Tuning a nanobody against an S4 domain protein

The target is an RNA-binding S4 domain-containing protein from Erythrobacteraceae.

Target sequence: MSADALETIRLDRLLVYLRFARTRSVARAMIESHCLRRNAKRVMRTSENVAVGDVLTLMVGNDVRVVEVLSIPERRASPALAKSHYRELDPRG

Starting nanobody, numbered sequentially along the chain: QVQLQESGGGLVQPGGSLRLSCAASGFTLSDYQMSWVRQAPGEGREWVSFIFSDDGGTYYADSVKGRFTIARDNVKNTLYLLMDSLKSDDTAVYYCAKIGGVSRYDGGFYWGQGTQVTVSS

A model of the two together, with the target as the first chain:
Amino acid sequence: MSADALETIRLDRLLVYLRFARTRSVARAMIESHCLRRNAKRVMRTSENVAVGDVLTLMVGNDVRVVEVLSIPERRASPALAKSHYRELDPRG
Amino acid sequence: QVQLQESGGGLVQPGGSLRLSCAASGFTLSDYQMSWVRQAPGEGREWVSFIFSDDGGTYYADSVKGRFTIARDNVKNTLYLLMDSLKSDDTAVYYCAKIGGVSRYDGGFYWGQGTQVTVSS
């Protein structure tokens, strides 16, 4: 649980809640592989705090996704609800 | 003001090659995550390649891996996409994109007008 901002969440928890990872263990493995970036900076720690408005670049295997966090869910969301909490960035802006 | 100007597109036969250029102004290109994006007729946009500011690492979509190379020239402040072994499926408008800044408050996307690549026999 973040202590430094009212609207933050740990990245490892957020990845699970948004369904980018099935479990906290998988989320931590993704982060520890150092292939994720928050606001253009490589994330080095699973405790990295994420706020609304942050842009995440998720490079998992041969897949890449660029997402903007719109809101922080309280728990792991259904697939449809999870998509309401982020916007996949469209290159059109 | 941020500006990105793509060029180098054109009509090419299957198996041919092109080099796309993206001249950047209003910012230092190497400070940002940069990308090439393409949009085929009637399709959504897809990420083609990235080059990352922090370590210069690269990413390529599976559909172009081994055929395309992203590169940058920091002296000319220009991003390149070198495309080899072009296929008809590569036909698209190609856009250069600047992705976010060094903080969440500098997080807007910017891109140019695009350059058309057409691969036909």
């Amino acid at each position: 649980m973040s202590a430094d901002a009212l609207e933050t969440i740990r990245l490892d928890r957020l990845l699970v809640y948004l369904r980018f990872a099935r479990t906290r263990s998988v989320a931590r493995a993704m982060i520890e592989s150092h292939c994720l970036r928050r606001n253009a900076k490589r994330v080095m720690r699973t405790s990295e705090n994420v706020a609304v408005g942050d842009v995440l670049t998720l490079m998992v295997g041969n897949d890449v996704r660029v997402v903007e966090v719109l809101s922080i869910p309280e728990r792991r969301a259904s697939p449809a609800l999870a998509k309401s909490h982020y916007r996949e960035l469209d290159p059109r802006g | 003001q941020v500006q990105l100007q793509e060029s180098g597109g054109g009509l090419v036969q299957p198996g041919g090659s092109l080099r796309l250029s993206c001249a950047a102004s209003g910012f230092t290109l190497s400070d940002y995550q940069m990308s090439w994006v393409r949009q085929a007729p009637g399709e959504g946009r897809e990420w083609v390649s990235f080059i990352f500011s922090d370590d210069g690492g690269t990413y390529y979509a599976d559909s172009v891996k081994g055929r395309f190379t992203i590169a940058r020239d920091n002296v000319k402040n220009t991003l390149y996409l070198l495309m080899d072994s072009l296929k008809s499926d590569d036909t698209a408008v190609y856009y250069c994109a600047k992705i976010g800044g060094v903080s969440r408050y500098d997080g807007g996307f910017y891109w140019g007008q695009g350059t058309q690549v057409t691969v036909s026999s």

All structures and outcomes here are computed predictions, and no binding has been measured.

Would Y105L, in the binder's CDR3 loop, strengthen its grip on the target?

Prediction: No, binding stays roughly where it was. Neither tyrosine nor leucine keeps a steady contact with the target, so there seems little to gain or lose. The starting design remains the parent sequence, the best design so far and the base for the next trial.

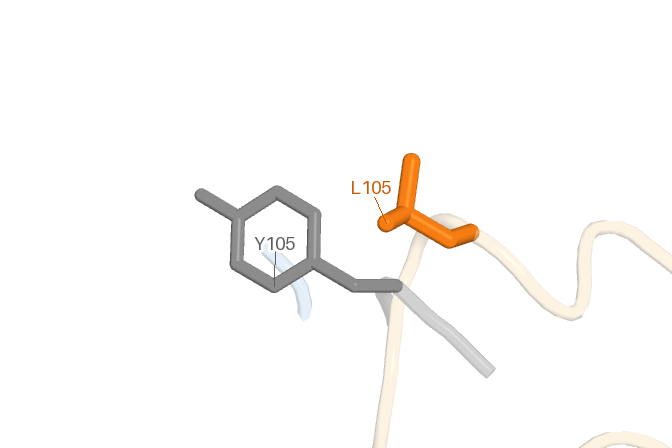
Y105L, with the old binder laid onto the new pose, the old side chain gray and the new one orange; target residues, blue in close-ups, are too distant to appear. Dashes in these pictures mark polar contacts in a single prediction; the text counts only contacts that most of the models share.

What impact does V102Y, also in CDR3, have on binding strength?

Prediction: Binding strength is essentially unaffected. Valine only grazes target N39, and the much larger tyrosine does the same. The added bulk finds no new partner, and the parent sequence keeps V102.

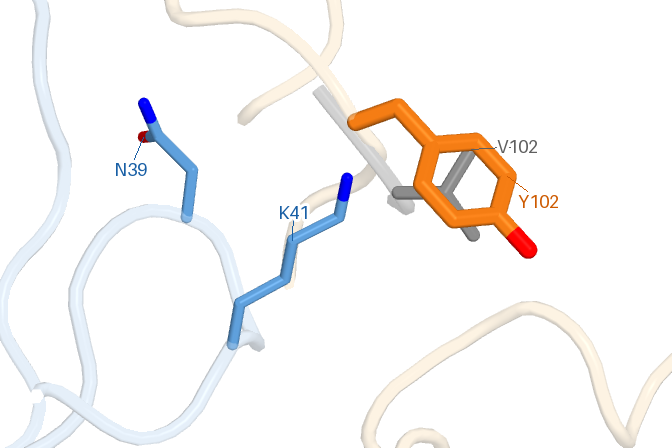
V102Y with target N39 and K41.

Is binding to the target diminished by Q33N in CDR1?

Prediction: No, it is enhanced. Glutamine hydrogen bonds to target T57, whereas asparagine bonds to the backbone of target N39. Both carry an amide, but asparagine is one methylene shorter, which may let it meet a fixed backbone partner with less flexibility to give up. Q33N joins the parent sequence.

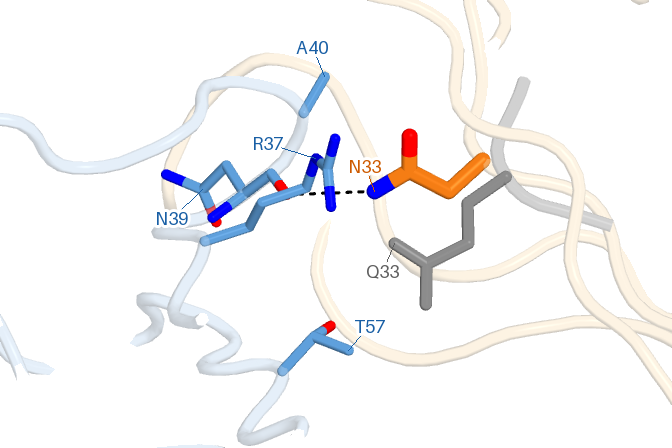
Q33N with target R37, N39, A40 and T57.

Would G57S in CDR2 tighten the binder's hold?

Prediction: No, the hold stays about the same. Glycine has no lasting contact, while the serine hydrogen bonds to target R37 and R42. Binder G101 also gains a backbone-to-backbone hydrogen bond with target A40. The contacts do not explain why these additions bring no clear benefit, and the mutation is not carried into the next trial.

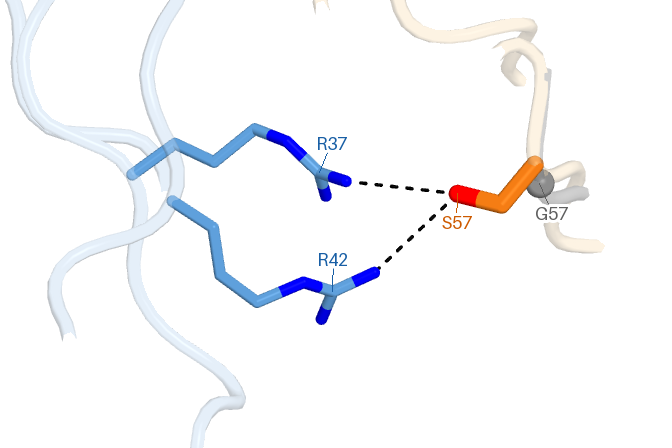
G57S with target R37 and R42.

How does D55E in CDR2 affect binding strength?

Prediction: Binding strength decreases sharply. Aspartate forms salt bridges with target R37 and R42, but the glutamate variant cannot be placed reliably on the target. Since the charge is unchanged, the extra length is the likely problem: the carboxylate may no longer fit against the arginines. D55 stays.

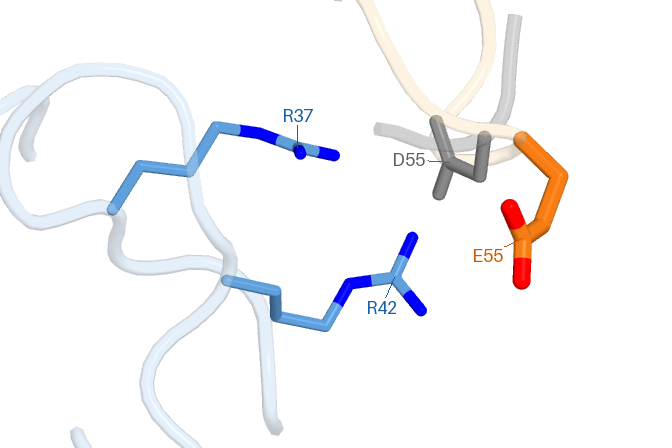
D55E with target R37 and R42.

Is binding diminished in the variant carrying G100A in CDR3?

Prediction: No, it is enhanced. Glycine only brushes target V55, while alanine rests against both V55 and target N39. Next door, binder G101 gains a backbone-to-backbone hydrogen bond with target A40. That bond also appears with G57S without a clear gain, so the methyl group probably matters here, by filling a small gap or steadying the loop. G100A is carried forward with Q33N.

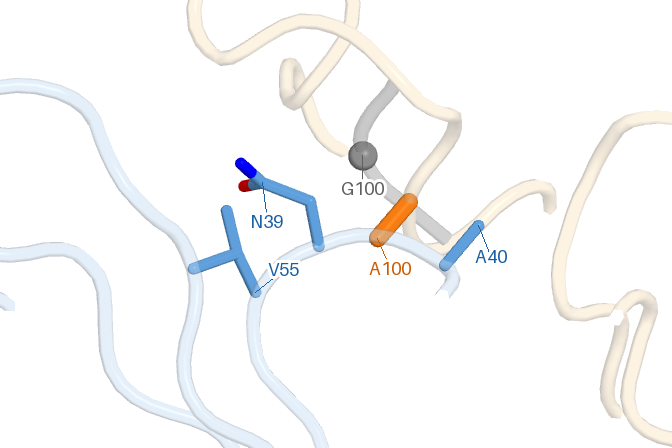
G100A with target N39, A40 and V55.

Would Y59L in CDR2 strengthen the grip?

Prediction: No, it weakens the grip greatly. The tyrosine lies against target M59 and V64, which leucine hardly reaches. Binder F52 also loses its contact with target M59. This hydrophobic patch appears to need the reach and broad face of the ring, so the parent sequence retains Y59.

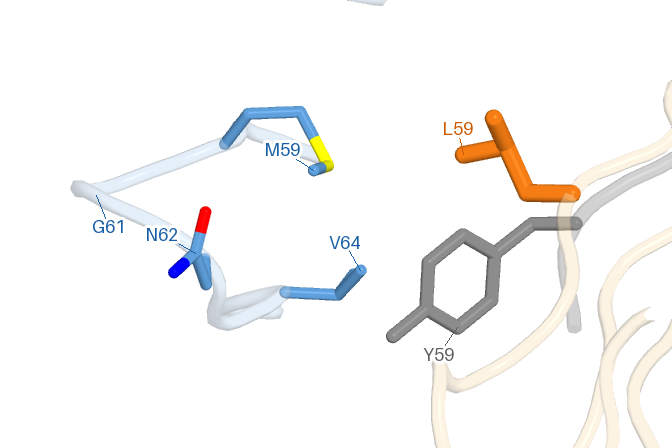
Y59L with target M59, G61, N62 and V64.

What does Y105L do to binding strength now that the parent sequence carries N33 and A100?

Prediction: Binding strength is again about the same. Neither side chain settles against the target at this CDR3 position, even with the nearby alanine in place. The parent sequence is unchanged.

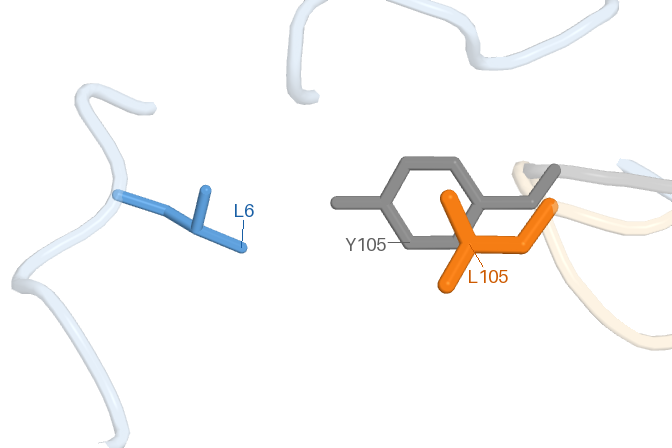
Y105L with target L6.

Does S53L in CDR2 diminish binding?

Prediction: No, binding is undiminished, though no better. Serine skims target A40 and leucine makes fuller contact with it, as binder N33 now does too. An alanine offers little surface to bury, which may be why the extra packing counts for so little. S53 is retained.

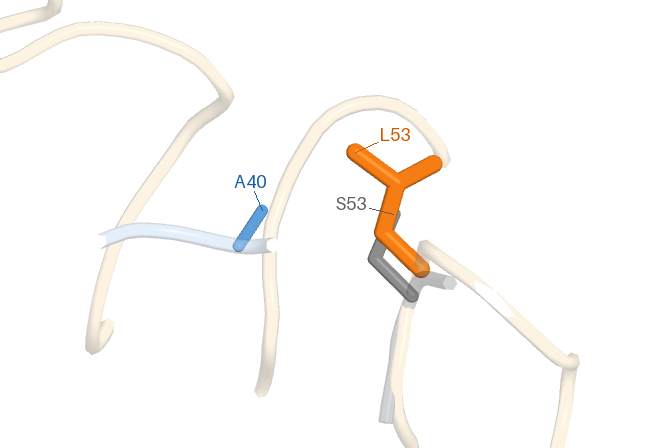
S53L with target A40.

Would S103N in CDR3 give a firmer grip?

Prediction: No, binding stays close to that of the parent sequence. Both polar residues make only glancing contact with target N39. Binder R104 no longer sits near the like charge of target R38, but easing that possible repulsion brings no evident gain. The parent sequence stays as it is.

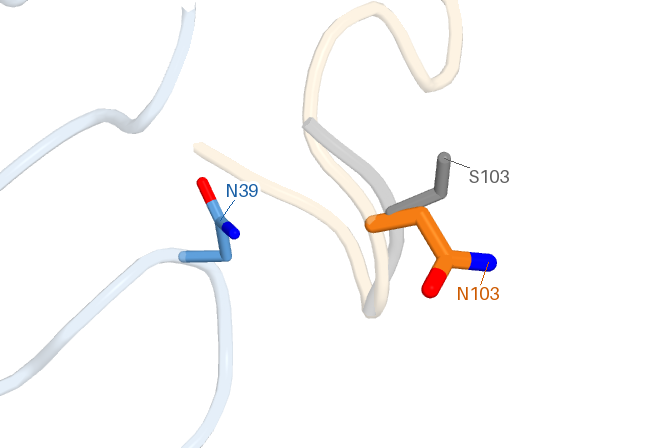
S103N with target N39.

What is the combined impact of N33G, F52W and F109V, one mutation in each CDR?

Prediction: Binding strength falls steeply. Glycine gives up the hydrogen bond to the backbone of target N39. Tryptophan keeps the contacts of F52 with target R37 and M59 and extends to target A40 and T57, while V109 still meets target L89 as the phenylalanine does. The lost hydrogen bond is a plausible cause, but this trial alone cannot divide the blame. None of the mutations is kept.

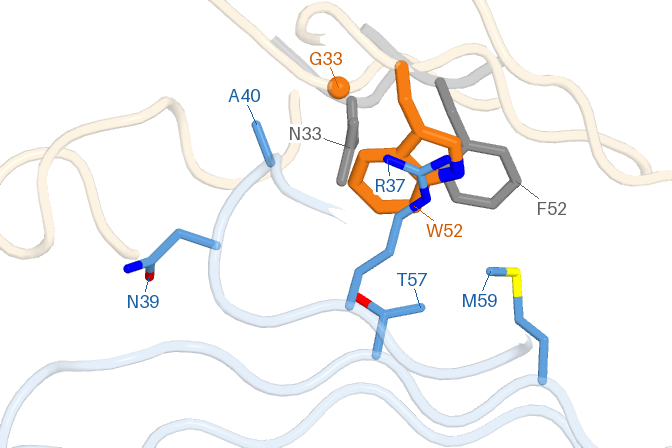
F52W and N33G with target R37, N39, A40, T57 and M59.

Is binding diminished by N33Q, which restores the original CDR1 residue?

Prediction: Yes, greatly diminished. The hydrogen bond moves from the backbone of target N39 back to target T57, and binder A100 loses its packing against N39. A new hydrogen bond from framework R45 to the backbone of target P91 does not compensate. This suggests that N33 and A100 support each other around target N39, and N33 stays.

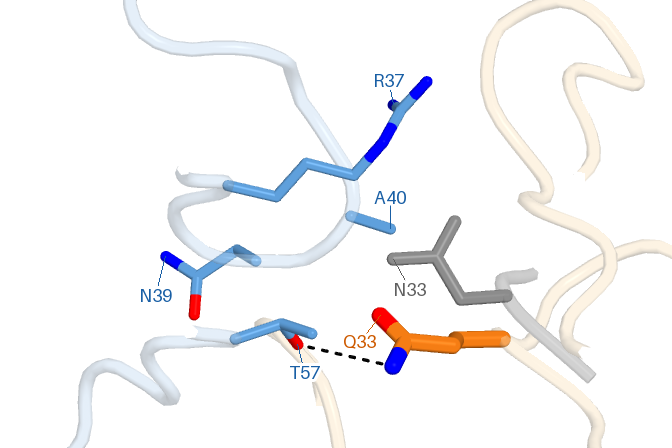
N33Q with target R37, N39, A40 and T57.

Would N33G by itself strengthen the binder's grip?

Prediction: No, it weakens the grip severely, and no dependable bound arrangement emerges. Glycine has no side chain to bond with the backbone of target N39, and it may also loosen CDR1. This mutation is enough to account for a large loss in the earlier triple variant, although the separate effects of F52W and F109V remain unknown. It is discarded.

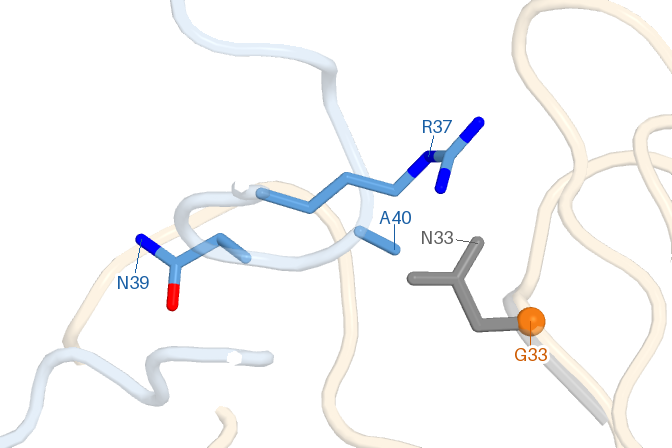
N33G with target R37, N39 and A40.

How does binding strength respond to V102I in CDR3?

Prediction: It is practically unaffected. Isoleucine, like valine, only skirts target N39 and A40. In the binder's framework, R45 gains a hydrogen bond to the backbone of target P91 and W111 meets target G93, with no clear benefit. Position 102 seems peripheral, given that tyrosine also makes little difference, and valine remains.

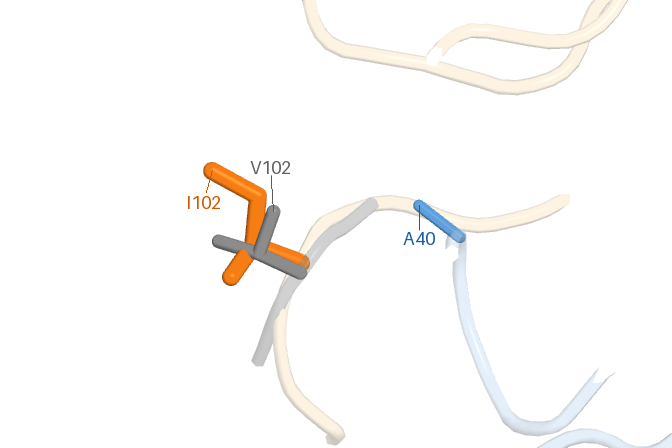
V102I with target A40.

Is binding diminished when G57S in CDR2 is combined with S103N and Y105L in CDR3?

Prediction: No, it is enhanced. S57 hydrogen bonds to target R37 and R42, where glycine has no steady contact, and N103 gives up the serine's faint touch on target N39. L105 now nestles against target V55 and L89, a hydrophobic surface that the tyrosine leaves unused. Binder R104 comes to lie against target N39 and is no longer close to the positive charge of target R38.

Each mutation is roughly neutral in its own trial, although G57S is tried alone only before A100 is present. Together they may let CDR3 settle differently, but none can take the credit alone. All three enter the parent sequence.

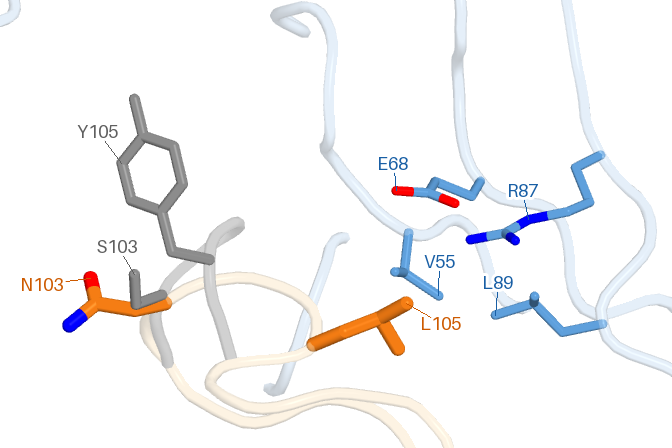
Y105L and S103N, with the old binder laid onto the new pose, beside target V55, E68, R87 and L89.

Would replacing a stretch of CDR2 with F50I, F52N and S53V improve the grip?

Prediction: No, the grip is far weaker, and the variant finds no well-defined position on the target. In the parent sequence, F50 covers target M59, V64 and V66, F52 leans on target R37 and M59, and S53 lightly touches target A40. Removing both rings probably strips away much of the hydrophobic packing, though the individual effects cannot be separated. The set is dropped.

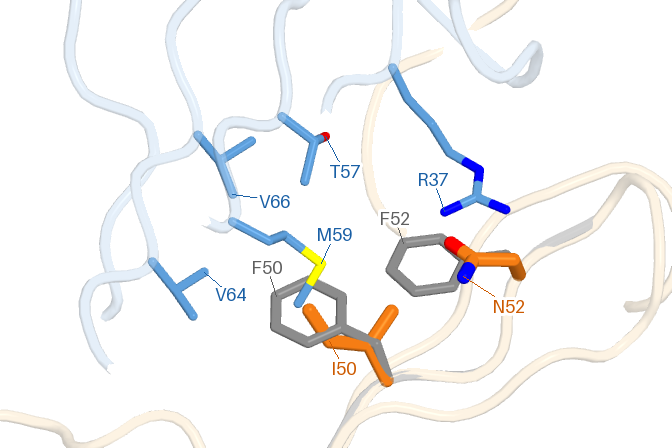
F50I and F52N, with the variant laid onto the earlier design's pose, beside target R37, T57, M59, V64 and V66.

What effect does D55N in CDR2 have on binding strength?

Prediction: Binding strength decreases. Asparagine is about the size of aspartate but neutral, and the salt bridges with target R37 and R42 give way to a slight touch on R37. Binder D54 also loses its packing against target A40 and K41, while L105 gains a contact with target E68. Together with D55E, this suggests that the position needs both a negative charge and a short side chain. D55 is kept.

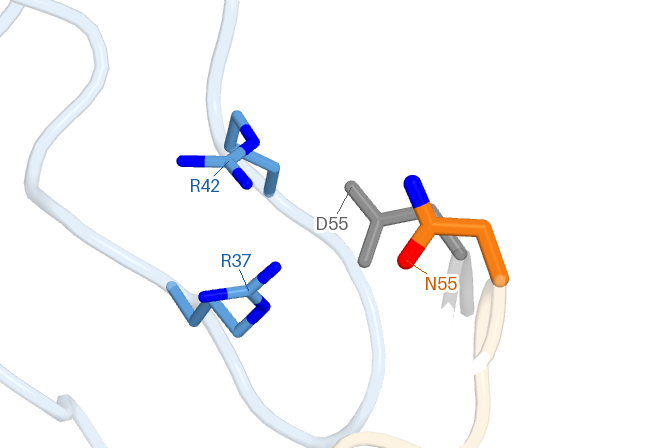
D55N with target R37 and R42.

Is binding diminished in the CDR1 variant N33K?

Prediction: Yes, severely, and the bound arrangement becomes uncertain. Lysine replaces the short amide that bonds to the backbone of target N39 with a long, positively charged chain. It may be too long for that spot and unwelcome near target R37, though there are no reliable contacts to confirm either idea. The parent sequence keeps N33.

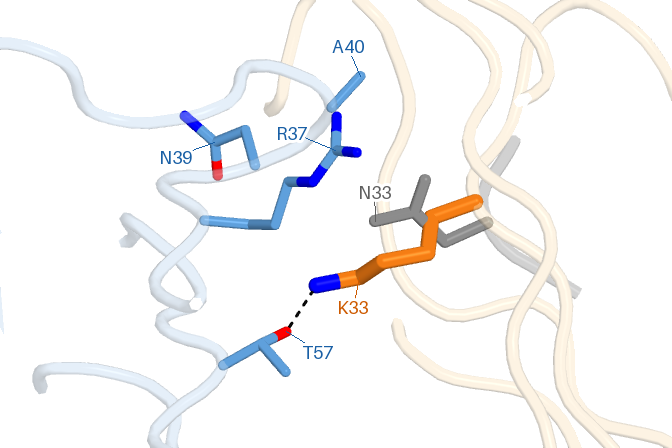
N33K with target R37, N39, A40 and T57.

The best design overall carries Q33N, G57S, G100A, S103N and Y105L. It is predicted to bind far better than the starting nanobody, with a confidently modelled interface.

Final sequence: QVQLQESGGGLVQPGGSLRLSCAASGFTLSDYNMSWVRQAPGEGREWVSFIFSDDGSTYYADSVKGRFTIARDNVKNTLYLLMDSLKSDDTAVYYCAKIAGVNRLDGGFYWGQGTQVTVSS

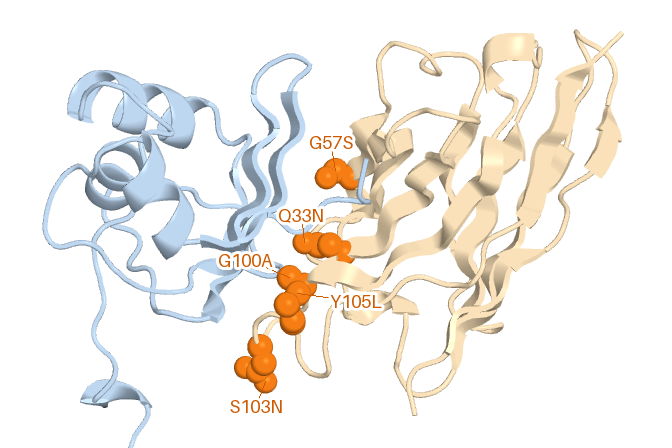
The whole final complex, with the target pale blue, the binder pale orange and the side chains that differ from the start as orange spheres.

The predictions favor a binder that meets target R37 and R42 with short acidic and polar side chains. Binder D55 forms salt bridges with both, binder D54 pairs with R37, and S57 adds hydrogen bonds. Beside this charged patch, they favor aromatic rings at binder positions 50, 52 and 59 over the hydrophobic surface of target M59, V64 and V66. Framework W47 extends that cover and joins V37 and R45 around target P91, while binder D62 hydrogen bonds to target N62, although no trial varies these framework positions.

Around target N39 and A40, the favored residues are small and closely fitted: asparagine at binder position 33 to bond with the target backbone, and alanine at 100, beside the backbone hydrogen bond made by G101. Further along CDR3, R104 forms a salt bridge with the target's own D54, and hydrophobic L105 and F109 share target L89. The predicted gain involving L105 appears only in company with S57 and N103, so mutations that look neutral alone can be worth combining.

Extra bulk at binder positions 53 and 102 offers little expected benefit. The changes the predictions advise against are lengthening or removing the side chain at 33, lengthening or neutralizing the aspartate at 55, and trading the ring at 59, or those at 50 and 52 together, for smaller side chains.